# Point mutations in a minibinder against a Verrucomicrobiota SET domain-containing protein

Target, a SET domain-containing protein from Verrucomicrobiota: MAAKKKTVTDPNVLHRKLVELWNRGQSKYCEVRGSEIHGRGVYATTFIPKETKIIEYVGELIDKTTSEKRGVSQHEHSRQTGDAAVYIFTLSRKYDIDGNVPWNTARLINHSCAPNCEAWIEGRKIFIHSLTDINPGDELTFDYGFDVDCWEDHPCRCGKDGCVGYIVSRSQWKELAKRLQAKEKEAKA

Starting binder, 64 residues: NKKEEEYERVYQSNKEAMEKELYEMFKKQGALESEAGRADYENWKERLAELIRKELDKTVKEEQ

The binder met the target with two helices. Both lay against the target's N-terminal loop and the helix after it, which presented the hydrophobic side chains L14, L18, L21 and W22. Binder helix 2 also crossed the target loop from N100 to W103, bordered by the charged target residues R40, E60, R70, D98 and R107.

Each candidate carried one mutation, made on the running best and compared with it. All structures and outcomes were computed predictions, unverified by measurement.

## T59L

The model estimated that T59L boosted binding. Near the end of binder helix 2, threonine had hydrogen-bonded to target K17, whereas leucine packed against target V13, L14 and K17. Covering this largely nonpolar patch probably outweighed the lost hydrogen bond and a lost salt bridge between binder R47 and target D98. T59L was carried forward.

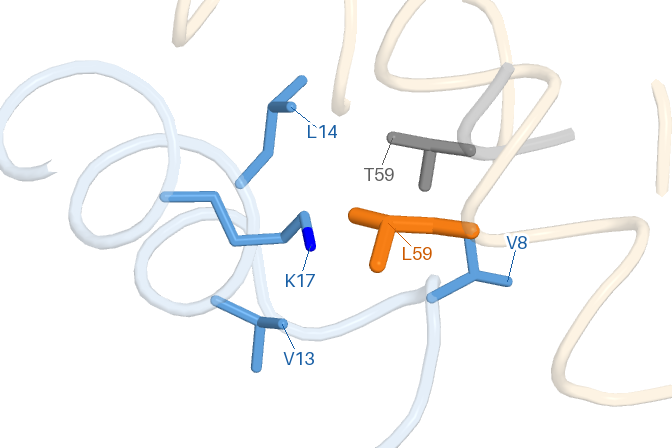
T59L, with the old side chain in gray, the new one in orange, and target V8, V13, L14 and K17 in blue. Only one of the repeated predictions is pictured each time, with dashes for its possible hydrogen bonds; the text counts only contacts that most of the models share.

## V10I

Within binder helix 1, V10I decreased predicted affinity. Valine had rested against target T9 and P11. Isoleucine, one carbon larger, kept both and reached target V8, while binder E55 gained a salt bridge to target K17. These added contacts did not explain the decline, and valine stayed.

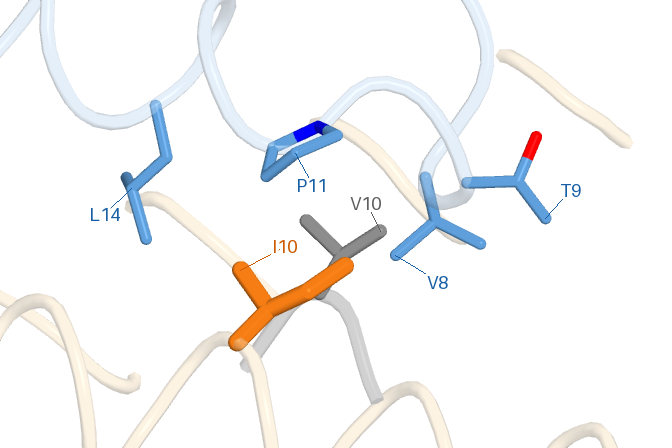
V10I beside target V8, T9, P11 and L14.

## R47A

R47A was predicted to render the binder less potent at binding than the running best. This helix 2 arginine had only grazed target N100, and alanine made no stable contact. So small a loss explained little, although the positive charge may have suited nearby target D98, its partner in the starting design. Arginine was retained.

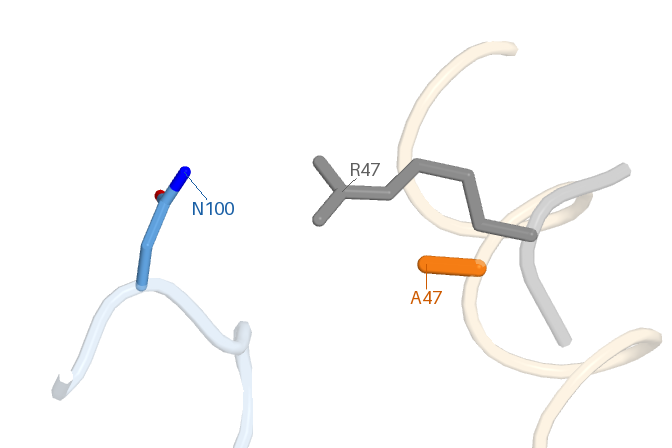
R47A near target N100.

## A31Y

The candidate with A31Y was expected to bind less avidly than the running best. In the loop between the binder's helices, alanine had just brushed target R40, and tyrosine packed against it. Binder R47, however, now sat close to the likewise positive target R70. The contacts gave no clear cause, and the mutation was dropped.

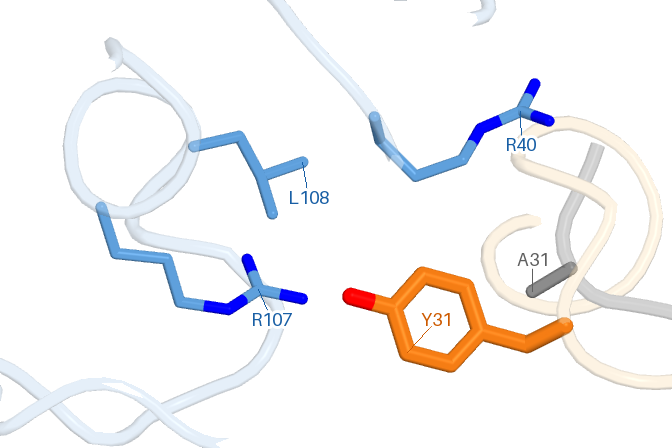
A31Y with target R40, R107 and L108.

## S13I

S13I strengthened the modelled interaction. Serine in binder helix 1 had scarcely reached target P11, whereas isoleucine lay against it, plausibly giving the nonpolar proline ring a better partner. Elsewhere, binder W44 regained contact with target R107, and binder R47 formed a salt bridge with target E60. S13I joined T59L in the running best.

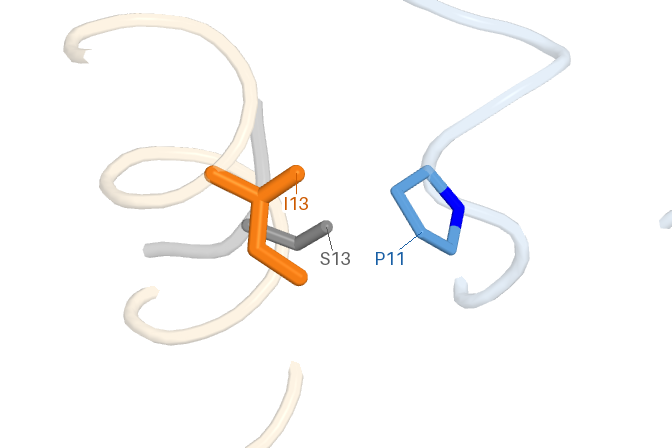
S13I next to target P11.

## R47Y

By the model's estimate, R47Y diminished binding. In the running best, this arginine formed salt bridges with target E60 and D98 and a hydrogen bond to the target backbone at N100. Tyrosine instead leaned on target V101 and P102, and binder L51 lost its contact with V101. As alanine had also fared worse, the site appeared to favor a long, positive side chain despite nearby target R70. R47 was kept.

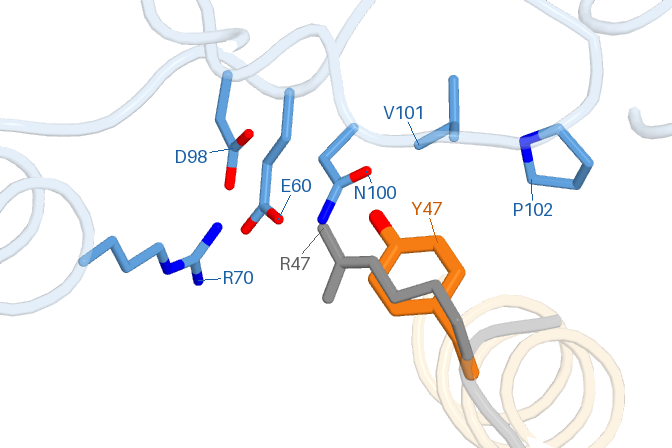
R47Y among target E60, R70, D98, N100, V101 and P102.

## L59F

In binder helix 2, L59F sharply decreased computed affinity. Leucine had fitted among target V8, V13, L14 and K17, but phenylalanine held only V13 and L14. The salt bridge from binder R47 to target E60 also disappeared. The patch that preferred leucine to threonine probably could not seat a rigid aromatic ring, and leucine remained.

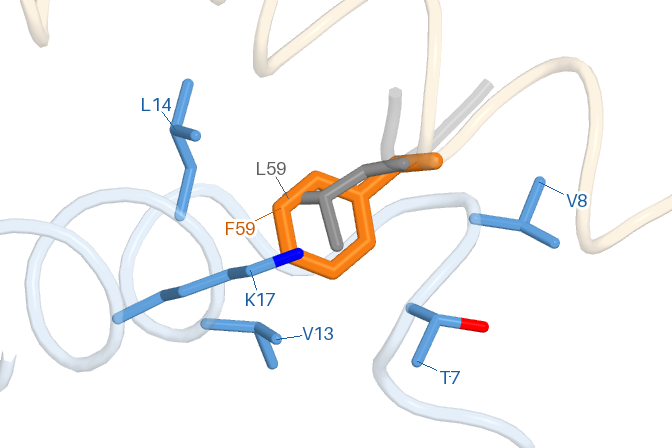
L59F with target T7, V8, V13, L14 and K17.

## I13M

Relative to the running best, I13M was predicted to make binding less potent. Both side chains touched target P11 from helix 1, but with methionine, binder W44 lost target R107 and binder R47 lost its bridge to target E60. Compact, branched isoleucine may have covered the proline better than either flexible methionine or small serine. Isoleucine stayed.

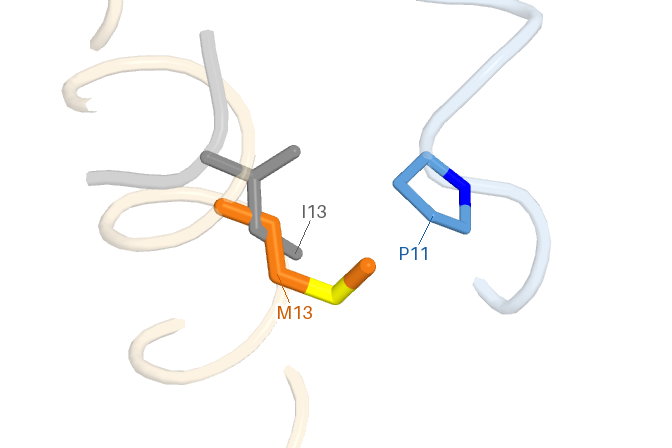
I13M beside target P11.

## L48I

The binder with L48I was expected to hold the target less avidly than the running best. Midway along helix 2, leucine had contacted target W103, whereas isoleucine met target P102. Binder D40 also lost its salt bridge to target R40. Branching closer to the backbone may have altered how the helix sat on the target loop. The mutation was not kept.

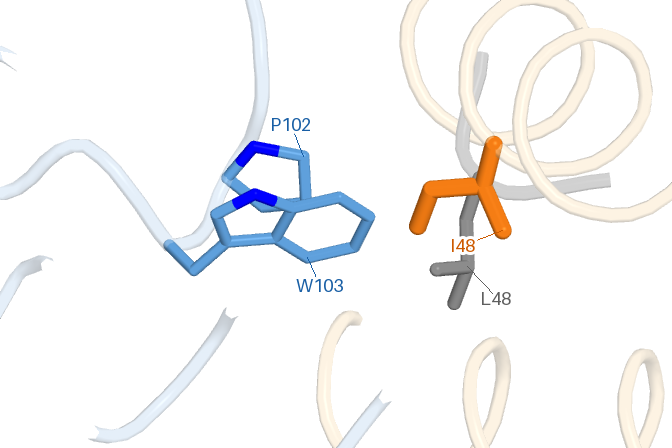
L48I with target P102 and W103.

## N14W

N14W greatly weakened the predicted interaction. From binder helix 1, asparagine had hydrogen-bonded to the target backbone at P11 and H15 and nestled against target L14, H15 and L18. Tryptophan kept only L14. The binder shifted, and its V10 and I13 both lost target P11, suggesting that the indole was too bulky for this space. Asparagine was retained.

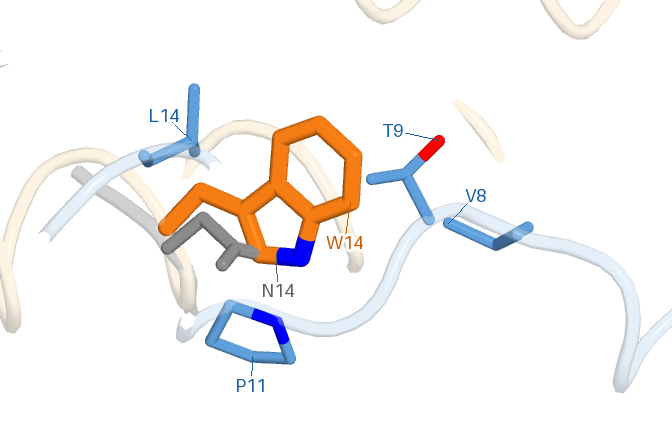
N14W with target V8, T9, P11 and L14, the old binder superimposed on the new pose.

## E6H

The model estimated that E6H diminished binding substantially. Early in binder helix 1, glutamate and histidine both lay against target T9. Elsewhere, binder V10, W44 and R47 lost contacts with target L14, R107 and E60, respectively. Nothing at the mutated position explained so large an effect, and the running best was unchanged.

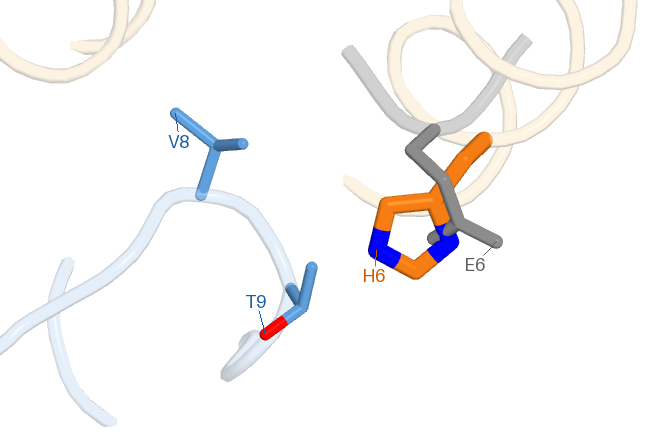
E6H near target V8 and T9.

## E55D

Within binder helix 2, E55D markedly decreased predicted affinity. Glutamate had stretched along target L18 and L21. The shorter aspartate instead touched target L14 and paired with target K17, and the binder moved, pulling its V10 away from target P11 and L14. Because the charge was conserved, glutamate's extra methylene probably mattered for reach and packing. E55 stayed.

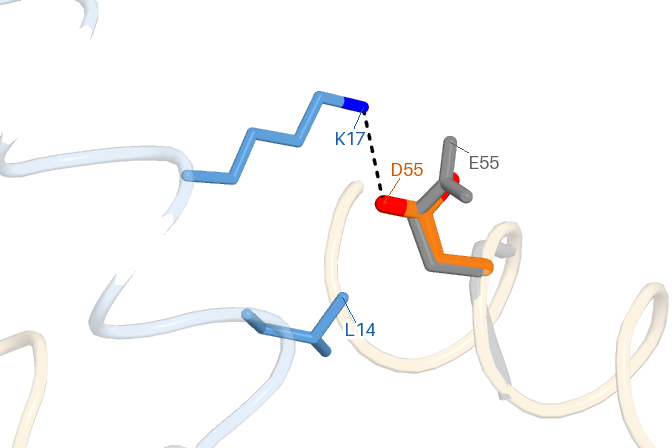
E55D with target L14 and K17, the old binder superimposed on the new pose.

## N14Q

N14Q was predicted to leave the binder far less potent at binding than the running best. The model could not place this candidate reliably, so the fate of asparagine's contacts with target P11, L14, H15 and L18 was unknown. Together with the tryptophan result, this tentatively suggested that even one extra methylene crowded the position. The mutation was discarded.

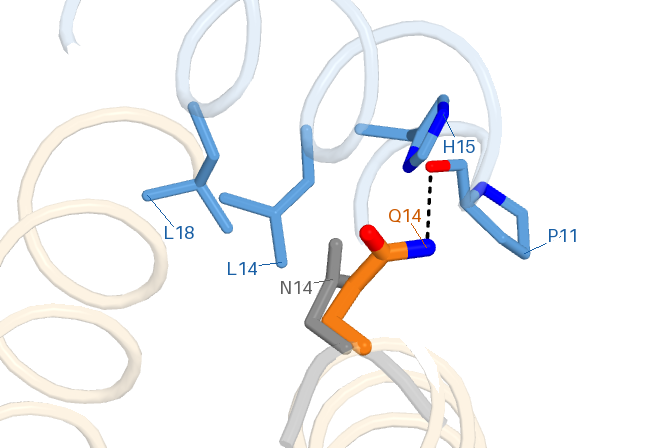
N14Q with target P11, L14, H15 and L18.

## W44Q

The candidate with W44Q was expected to bind far more avidly than the running best. Tryptophan in binder helix 2 had covered target N100, V101, P102 and R107. Glutamine still touched P102 and R107 and added a hydrogen bond to N100. Around it, binder D40 gained a salt bridge to target R107, binder N43 hydrogen-bonded to target N100, and binder R47 settled against that same asparagine.

The smaller, polar side chain probably allowed this network to form, outweighing the packing lost between binder L22 and target P102 and between binder L48 and target W103. W44Q was carried forward with T59L and S13I.

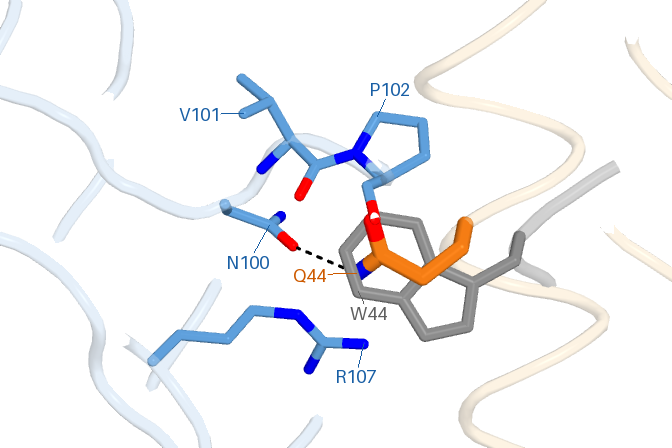
W44Q among target N100, V101, P102 and R107.

## V10I with S13I and W44Q present

On this background, V10I left the modelled interaction about as strong. Isoleucine kept valine's contacts with target T9, P11 and L14 and added target V8, while binder E63 lost its hold on target T7. The earlier penalty thus seemed to depend on context, but the extra carbon helped in neither setting. Valine remained.

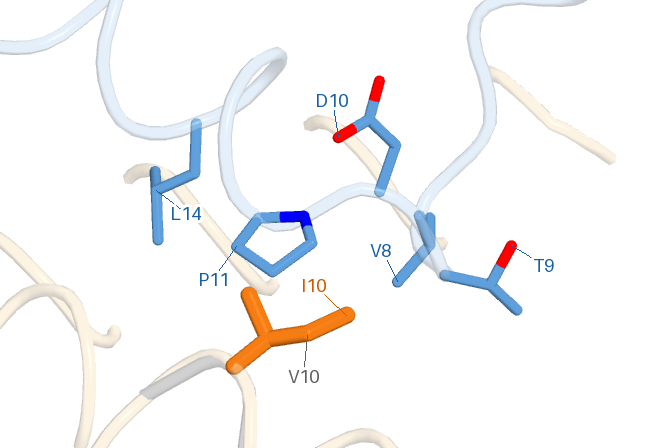
V10I beside target V8, T9, D10, P11 and L14.

## N14A

The model estimated that N14A did not appreciably change binding. Alanine touched only target L14, giving up asparagine's backbone hydrogen bonds and its packing against target H15 and L18. Those contacts therefore appeared dispensable, supporting size as the likely problem with tryptophan and glutamine, although both had been tried before W44Q. The running best kept N14.

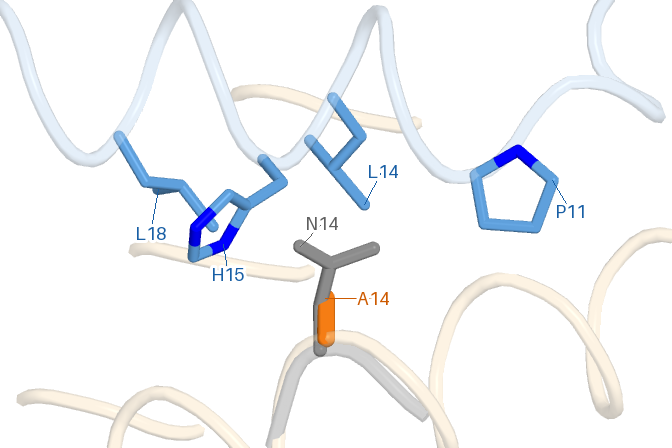
N14A with target P11, L14, H15 and L18.

## E6K

In binder helix 1, E6K left predicted affinity essentially unaltered. Lysine rested on target T9 as glutamate had. Binder Y7 gained contacts with target V8 and T9, while binder V60 lost V8. Tolerance of a charge reversal suggested that histidine's earlier penalty was not simply due to losing a negative charge. The mutation was not adopted.

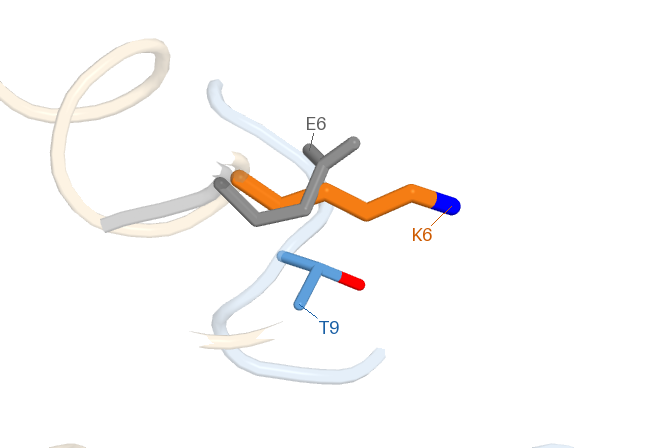
E6K next to target T9.

## E63V

E63V was predicted to leave the binder about as potent at binding as the running best. At the tip of helix 2, glutamate had hydrogen-bonded to the target backbone at T7 and V8, whereas valine only skimmed target K4 and T7. These peripheral bonds probably contributed little, perhaps because water competed for them. Glutamate was retained.

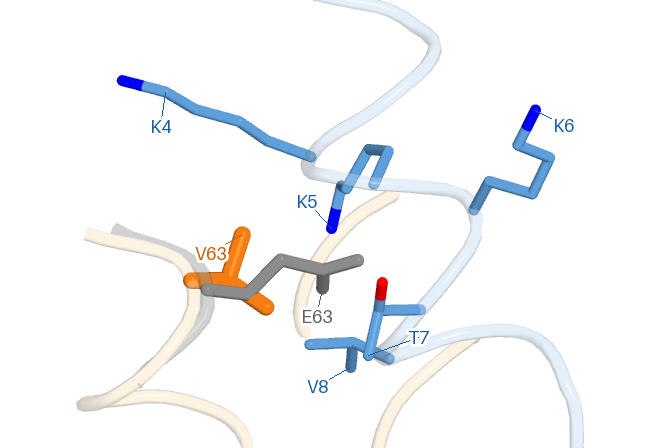
E63V alongside target K4, K5, K6, T7 and V8.

## S13I, W44Q and T59L together

The best design overall combined S13I, W44Q and T59L. Its predicted binding was far better than that of the starting binder, and its interface was modelled with confidence.

Final binder: NKKEEEYERVYQINKEAMEKELYEMFKKQGALESEAGRADYENQKERLAELIRKELDKLVKEEQ

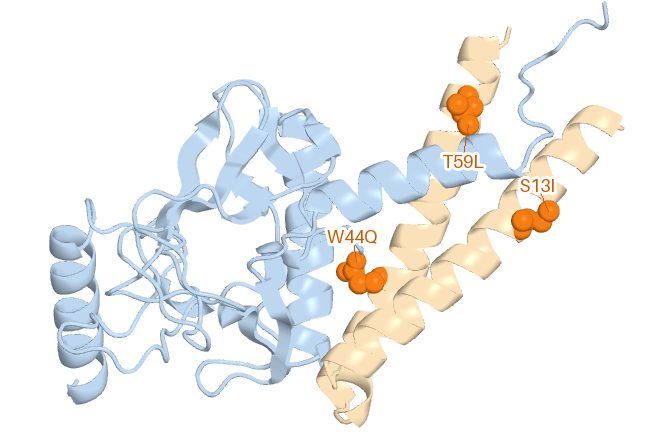
The whole final complex, with the target in pale blue, the binder in pale orange, and the side chains changed by S13I, W44Q and T59L as orange spheres.

Along the target's N-terminal helix, the predictions favored medium-sized aliphatic side chains: isoleucine at binder position 13 against target P11, and leucine at 59 against target L14. Glutamate at 55 supplied the reach to target L18 and L21. Binder M18, L22, M25, I52 and L56 also covered this hydrophobic face but were not varied.

Around target N100, the predictions favored a polar network, with glutamine at binder position 44 and arginine at 47 facing target E60 and D98, flanked by leucine at 48. Binder position 14 accepted a small residue, either asparagine or alanine, and valine sufficed at 10. At the edges, lysine at 6 and valine at 63 were tolerated.

The predictions weighed most heavily against larger side chains at binder position 14, phenylalanine at 59, aspartate at 55 and histidine at 6. They also disfavored alanine or tyrosine at 47, isoleucine at 48, methionine at 13 and tyrosine at 31.